Nanobody variants against a DUF86 domain-containing protein

The target was a DUF86 domain-containing protein from Betaproteobacteria.

Target sequence: MITAAMLGSIEEAGAAVLTLTEGLEEGELLGSRLTRGEVTRQLGVLAAMLRDLPGSAAQAMPEIDWAGWRGMGIALRNEGPARDEALWFGVRSLVPATLSWLRVYRQSQPELFRFAA

Starting nanobody, numbered sequentially rather than by an antibody scheme: EVQLLESGGGEVQPGGSLRLSCAASGFIFSKDYMSWYRQAPGKQREWVSVIFKSGFAWYAESVKGRFTISRDNAKNTLYLQMSSLRAEDTAVYYCAKPSRSSSDYKMYWGQGTLVTVKP

Structure prediction before any mutation:
């Protein structure tokens, strides 16, 4: 598995979450079945890809909220109020912070984002 | 206006404990999730813990089992109970909440309180 391709997919899924939720308040997100469903799907893709990154890549990016994404993956499997709270936390905190950190790492550790030779 | 005021920081020996507080005003405290972040010297700010409206909490792996986040909705206060402190826990600790606008992804931050774990 090429780490660079996985990181690109993570960035794409994160951008999709931000686009889908731009301008929404919490009640608007949770009250729209279509938006809520797609955000849930994209957060699930993010959590899975972050979980599946090689350990060396994860160790190179300690500022990523690995425990928070693990919690997201668990919460998304369980319907109910905790899942709804996790969705909003994902939209407002986990995704923006992760994308912001990936932007930093692209500049400081470009080897992570380079296709394998 | 939203105000978040941290307190309780200080110097402590390794293995010691501290309790941080964050007094909140200017919003309906019980309707938002609340978070703790920290920033060590020369590093970027990192997430530590979140407590949801329901009281359910998540923790960064580096603090899980040692830190406990809690909230008192009657007092509009967020807490972080820290135990088994280590040198790597030295940082300025901030409480935070999201803004209601999702378009710029801004957070409201407190001023921070310094925790120093002496070697």
């Amino acid at each position: 598995m090429i780490t660079a391709a996985m990181l690109g997919s993570i960035e794409e899924a994160g951008a999709a979450v931000l686009t889908l939720t731009e301008g929404l308040e919490e009640g608007e997100l949770l009250g729209s079945r279509l938006t809520r469903g797609e955000v849930t799907r994209q957060l699930g893709v993010l959590a899975a890809m972050l979980r599946d990154l090689p350990g060396s890549a994860a160790q190179a990016m300690p500022e990523i909220d690995w425990a928070g994404w693990r919690g997201m993956g668990i919460a998304l499997r369980n319907e109910g109020p905790a899942r709804d709270e996790a969705l909003w936390f994902g939209v407002r905190s986990l995704v923006p912070a992760t994308l912001s950190w990936l932007r930093v790492y692209r500049q400081s550790q470009p080897e992570l984002f380079r296709f394998a030779a | 206006e939203v105000q978040l005021l941290e307190s309780g920081g200080g110097e402590v020996q390794p293995g010691g404990s501290l309790r941080l507080s964050c007094a909140a005003s200017g919003f309906i405290f019980s309707k938002d999730y609340m978070s703790w972040y920290r920033q060590a010297p020369g590093k970027q700010r990192e997430w530590v813990s979140v407590i949801f409206k329901s009281g359910f909490a998540w923790y960064a792996e580096s603090v899980k089992g040692r830190f406990t986040i809690s909230r008192d909705n009657a007092k509009n206060t967020l807490y972080l109970q820290m135990s088994s402190l280590r040198a790597e826990d030295t940082a300025v600790y901030y409480c935070a909440k999201p803004s209601r606008s999702s378009s710029d992804y801004k957070m409201y931050w407190g001023q921070g309180t310094l925790v120093t774990v002496k070697p």

All structures and effects on binding described here were predicted by computation, not measured.

The first variant carried Ser35Gly in CDR1 of the starting nanobody, which served as the initial baseline. Ser35 made only marginal contact with target Phe89. Predicted binding was reduced, and the edit was not kept. The variant could not be placed reliably on the target. Glycine may have loosened the strand that supports the binder's nearby Tyr33.

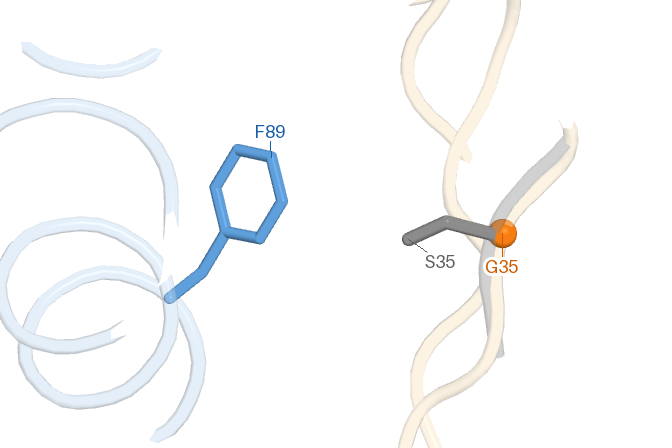
Ser35Gly overlaid on the baseline pose near target Phe89, with the old side chain in gray, the new residue in orange and the target in blue. Only one of the repeated predictions is pictured each time, with dashes for its possible hydrogen bonds; the text goes by what most predictions agree on, which may be fewer bonds.

Pro98Ser replaced a CDR3 proline that rested against target Arg92. The edit was predicted to be harmful and was dropped. No dependable model of the complex emerged, but serine probably offered less packing surface and less restraint on the loop than the proline ring.

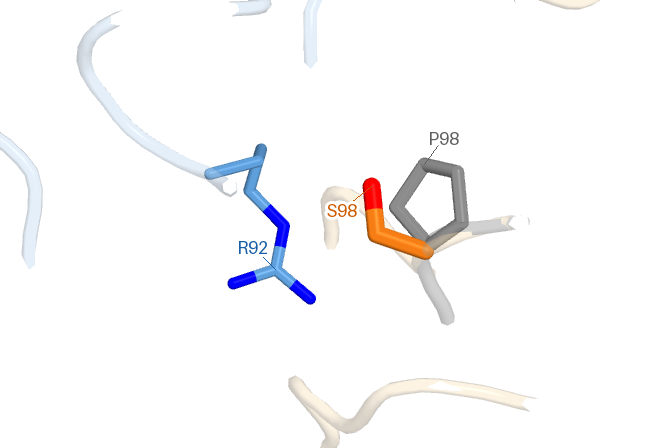
Pro98Ser overlaid on the baseline pose beside target Arg92.

Ser101Arg changed a CDR3 residue whose backbone formed a hydrogen bond with target Arg92. Predicted binding was improved, and this variant became the baseline. Arg101 kept that bond, formed salt bridges with target Glu25 and Glu28, lay along target Gly23, Leu24 and Glu25, and hydrogen-bonded to the Gly23 backbone. Binder Arg100 also gained packing against Glu25. A long, positively charged side chain appeared well suited to this acidic stretch.

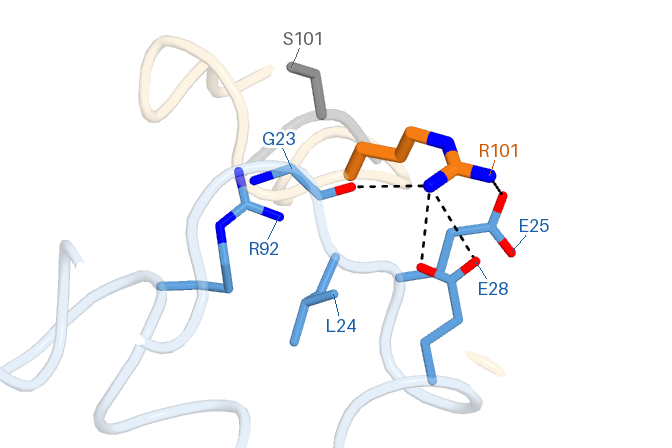
Ser101Arg with target Gly23, Leu24, Glu25, Glu28 and Arg92.

The next variant combined Tyr33Arg in CDR1, Ser54Thr in CDR2 and Tyr105His in CDR3. Tyr33 packed against target Trp88 and Phe89 and hydrogen-bonded to target Ser93, Ser54 hydrogen-bonded to target Glu85, and Tyr105 lay against target Leu18 and Pro96. Predicted binding was greatly reduced, so the baseline stood. The binding geometry was uncertain. Placing a charge against two target aromatic rings was a plausible cause, although the three effects could not be separated.

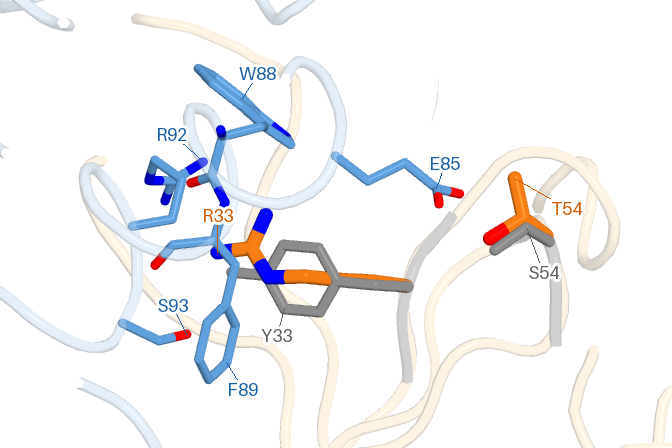
Tyr33Arg and Ser54Thr overlaid on the baseline pose, with target Glu85, Trp88, Phe89, Arg92 and Ser93.

Arg101Gly removed the CDR3 side chain that bridged to target Glu25 and Glu28. It was predicted to be very harmful, and arginine was retained. Gly101 only grazed the target, binder Arg100 lost its packing and salt bridge with Glu25, and binder Ser102 lost a backbone hydrogen bond with target Leu24 while gaining one with target Arg92. Arg101 thus seemed to hold its neighbors in place as well as supplying charge.

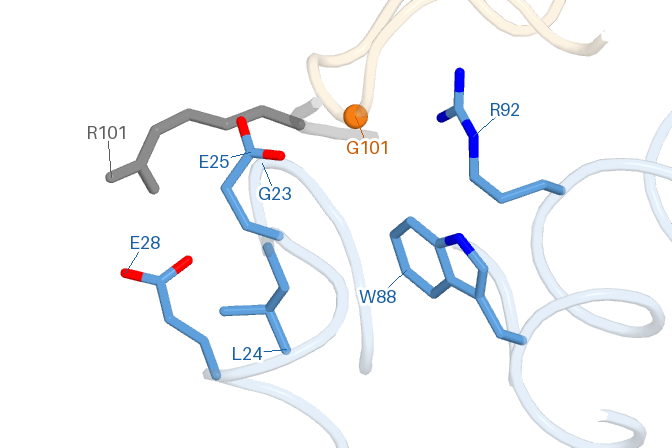
Arg101Gly with target Gly23, Leu24, Glu25, Glu28, Trp88 and Arg92.

Arg100Asn altered the adjacent arginine, which packed against target Glu25 and formed a salt bridge with it. Predicted binding was essentially unchanged, and the baseline kept Arg100. Asn100 made only glancing contacts, and binder Asp32 now lay near the similarly charged target Glu26. The salt bridge was apparently dispensable, perhaps because binder Arg101 already engaged Glu25.

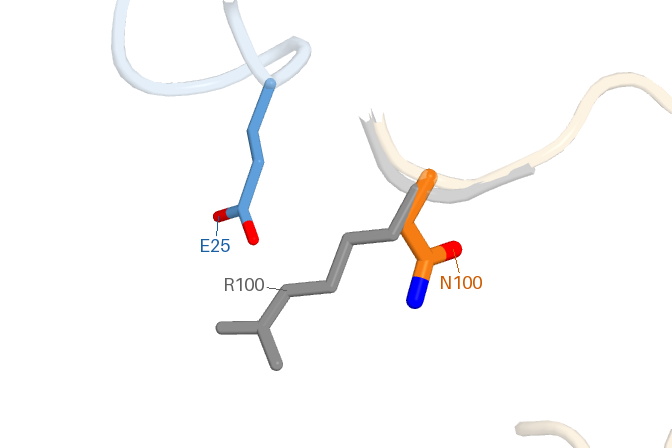
Arg100Asn beside target Glu25.

Tyr33Gln exchanged the CDR1 ring that contacted target Trp88, Phe89 and Ser93 for a flexible amide. Predicted binding was sharply reduced, and the edit was discarded. Gln33 still touched Phe89 and formed a hydrogen bond to the backbone of target Glu85, but the Trp88 and Ser93 contacts disappeared, as did the packing of binder Arg101 against target Leu24. The new polar bond was probably a poor substitute for a broad aromatic face.

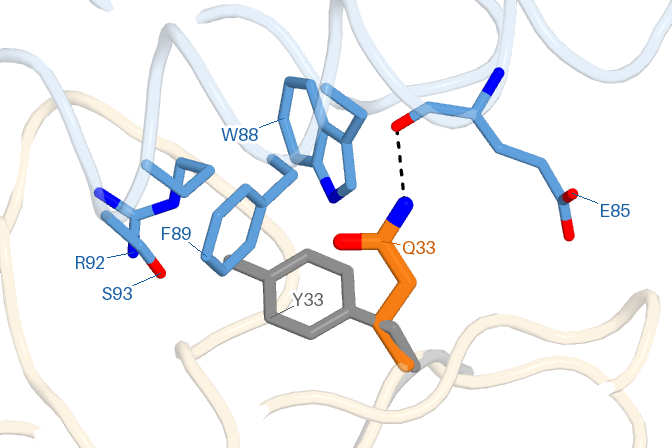
Tyr33Gln with target Glu85, Trp88, Phe89, Arg92 and Ser93.

Trp58Leu in CDR2 was tested together with Ser99Gly and Ser103Gly in CDR3. Trp58 covered target Gly68, Gly71, Met72, Ala86 and Phe89, Ser99 hydrogen-bonded to target Arg92 through both backbone and side chain, and Ser103 brushed target Gly23. The combination was predicted to be very harmful and was not adopted. No trustworthy pose was obtained. Leucine may have covered too little surface, and two glycines may have made CDR3 too mobile.

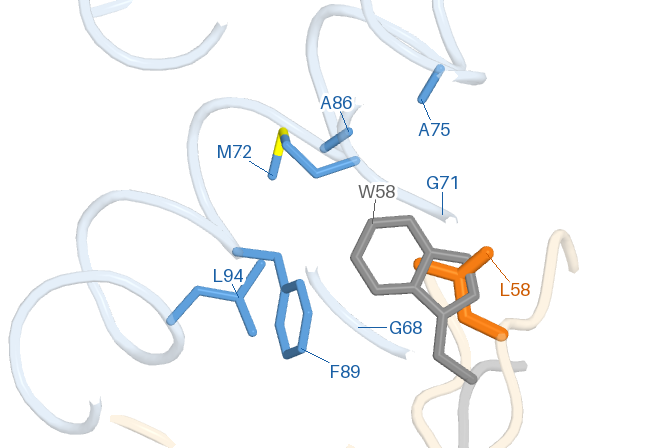
Trp58Leu with target Gly68, Gly71, Met72, Ala75, Ala86, Phe89 and Leu94.

Another variant joined Tyr33Trp, Tyr59His and Ser99Asp. Tyr33 sat against target Trp88 and Phe89, Tyr59 in CDR2 scarcely reached target Ala67, and Ser99 bonded to target Arg92. Predicted binding was greatly reduced, leaving the baseline as it was. The complex could not be modelled with confidence. Tryptophan might have been too bulky, or aspartate might have disturbed the bonds to Arg92 despite its complementary charge, but no single edit could be blamed.

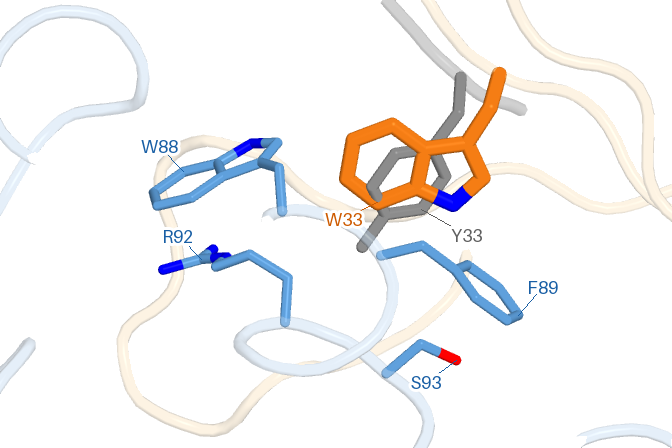
Tyr33Trp with target Trp88, Phe89, Arg92 and Ser93.

Trp58Thr, made alone, replaced the CDR2 indole that spanned target Gly68, Gly71, Met72, Ala86 and Phe89. It was predicted to be severely harmful, and tryptophan stayed. The variant had no well-defined placement. Glycines and alanines on a helix leave a shallow hollow that a large, flat ring can fill, and threonine was probably too small to do so.

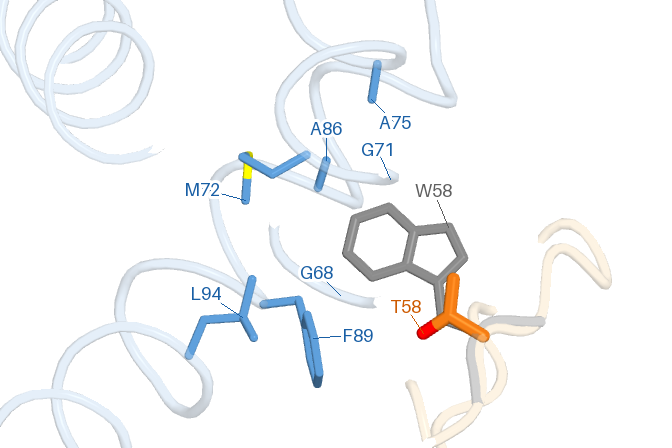
Trp58Thr overlaid on the baseline pose, with target Gly68, Gly71, Met72, Ala75, Ala86 and Phe89.

Phe52Lys changed a CDR2 residue that leaned on target Glu85 and Phe89. Predicted binding was strongly reduced, and the edit was set aside. Its new contacts could not be established. Although lysine could in principle pair with Glu85, the result suggested that ring packing mattered more here.

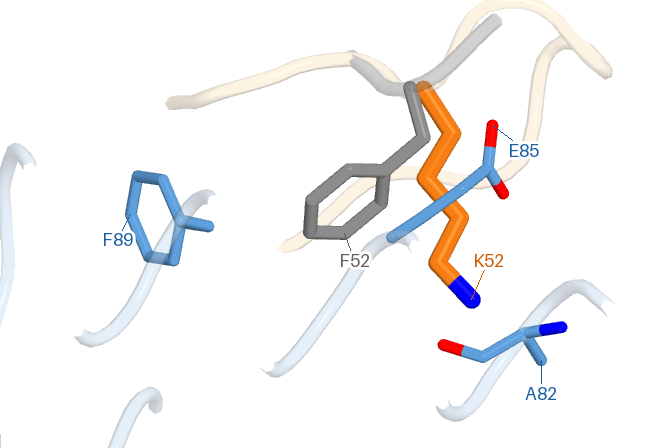
Phe52Lys overlaid on the baseline pose, with target Ala82, Glu85 and Phe89.

Tyr33Glu put a carboxylate in place of the ring next to target Trp88, Phe89 and Ser93. The edit was predicted to be very harmful and was not carried forward. No reliable arrangement was found. Loss of aromatic packing was again a likely cause, possibly compounded by the cost of burying a charge.

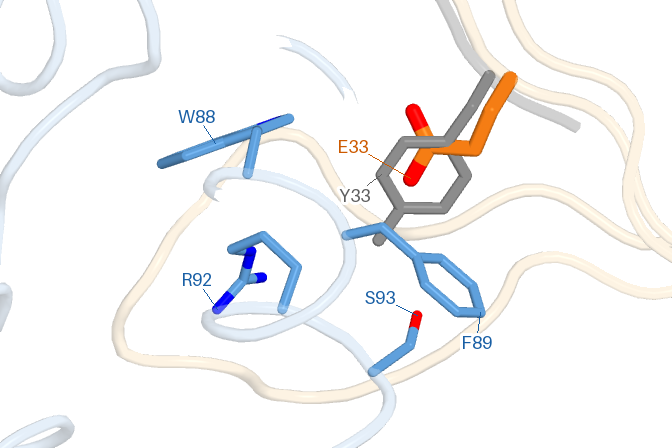
Tyr33Glu with target Trp88, Phe89, Arg92 and Ser93.

Phe52Asn substituted a small, neutral amide for the ring that met target Glu85 and Phe89. Predicted binding was greatly reduced, so phenylalanine remained. The pose was unresolved. Since charged and neutral replacements both fared badly, the missing hydrophobic ring was the simplest explanation.

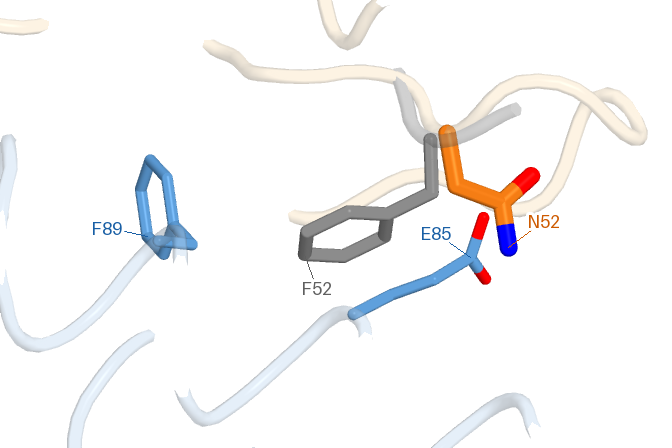
Phe52Asn overlaid on the baseline pose, with target Glu85 and Phe89.

Tyr105Pro replaced the CDR3 tyrosine lying against target Leu18 and Pro96. The edit was predicted to be helpful and joined Arg101 in the baseline. Pro105 had no persistent contact with the target, and binder Trp58 lost its contact with target Gly68, so the contacts did not explain the gain. Proline may have restricted CDR3 to a favorable shape.

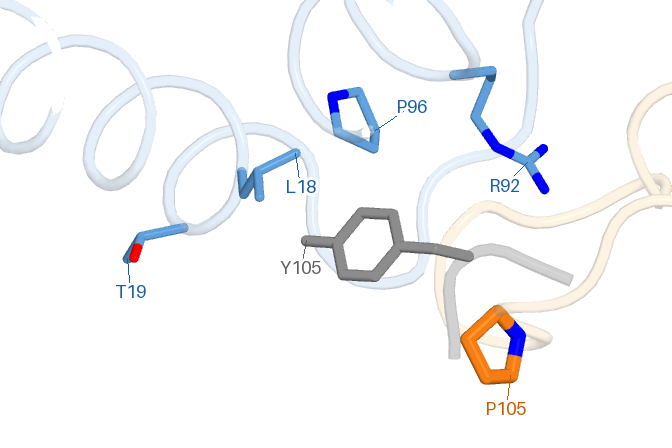
Tyr105Pro with target Leu18, Thr19, Arg92 and Pro96.

Ser103Trp enlarged a CDR3 residue that only skimmed target Gly23. Predicted binding was sharply reduced, and serine was kept. Trp103 packed against Gly23, and binder Trp58 regained its contact with target Gly68. These added contacts did not account for the loss, which might have reflected strain in the loop or an indole left largely exposed.

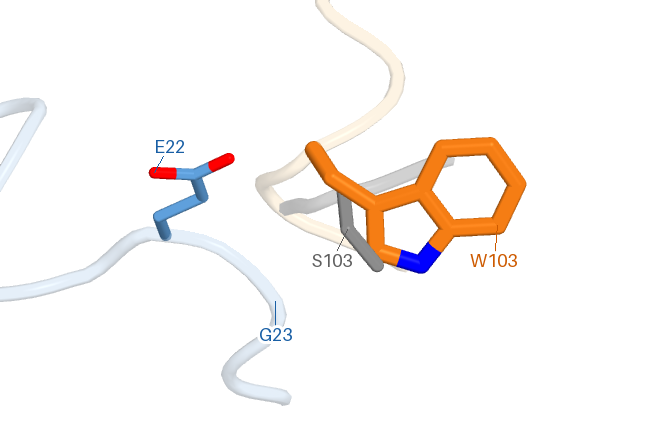
Ser103Trp with target Glu22 and Gly23.

Asp32Thr and Tyr33Phe in CDR1 were combined with Phe56Asp in CDR2. Asp32 had no consistent target contact, Tyr33 engaged target Trp88, Phe89 and Ser93, and Phe56 rested on target Ala82. Predicted binding was improved, and all three edits entered the baseline. Phe33 kept the aromatic packing and also met target Arg92. It could not hydrogen-bond to Ser93, but the binder's framework Tyr37 now did, and binder Trp58 again reached target Gly68. Thr32 made no lasting contact, Asp56 sat near the like charge of target Glu85, and binder Lys53 lost its backbone bond to Glu85. The gains around Phe33 may have outweighed these apparent costs, although no edit was tested alone.

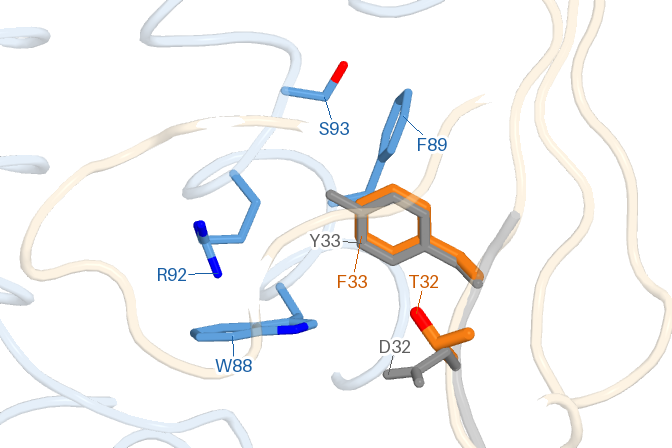
Tyr33Phe and Asp32Thr with target Trp88, Phe89, Arg92 and Ser93.

Pro98Glu introduced an acidic side chain where the CDR3 proline lay against target Arg92. It was predicted to be very harmful, and the baseline was retained. No credible pose was available to show whether a salt bridge formed. Together with the serine variant, this suggested that proline's shape and rigidity counted for more than an opposite charge near Arg92.

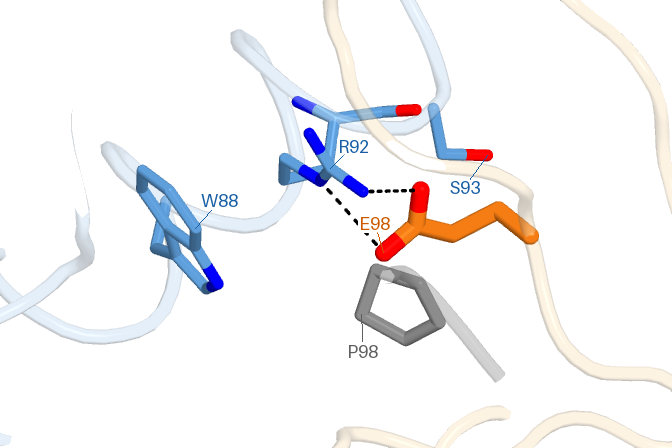
Pro98Glu with target Trp88, Arg92 and Ser93.

The best design overall carried Asp32Thr, Tyr33Phe, Phe56Asp, Ser101Arg and Tyr105Pro. Its predicted binding was greatly improved over the start, and its interface was modelled with confidence.

Final sequence: EVQLLESGGGEVQPGGSLRLSCAASGFIFSKTFMSWYRQAPGKQREWVSVIFKSGDAWYAESVKGRFTISRDNAKNTLYLQMSSLRAEDTAVYYCAKPSRRSSDPKMYWGQGTLVTVKP

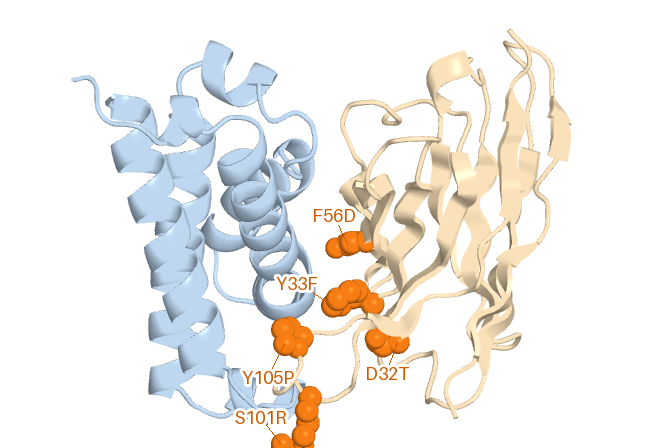
The final complex, with the target in pale blue, the binder in pale orange and the side chains that differ from the start as orange spheres.

Taken together, the predictions favored a binder that surrounded target Phe89 with aromatic rings: phenylalanine or tyrosine at position 33, phenylalanine at 52, and tryptophan at 58, which also covered the patch around target Gly68 and Gly71. Binder Trp47 and Val50 completed this cluster but were not varied. In CDR3, the predictions favored arginine at 101 facing target Glu25 and Glu28, and proline at 98 against target Arg92, which binder Ser99 also held by hydrogen bonds. Proline was preferred to tyrosine at 105, while position 100 tolerated asparagine. The changes to avoid, by these predictions, were polar or charged replacements for the rings at 33, 52 and 58, loss of Pro98, glycine at 35 or 101, and a bulky tryptophan at 103.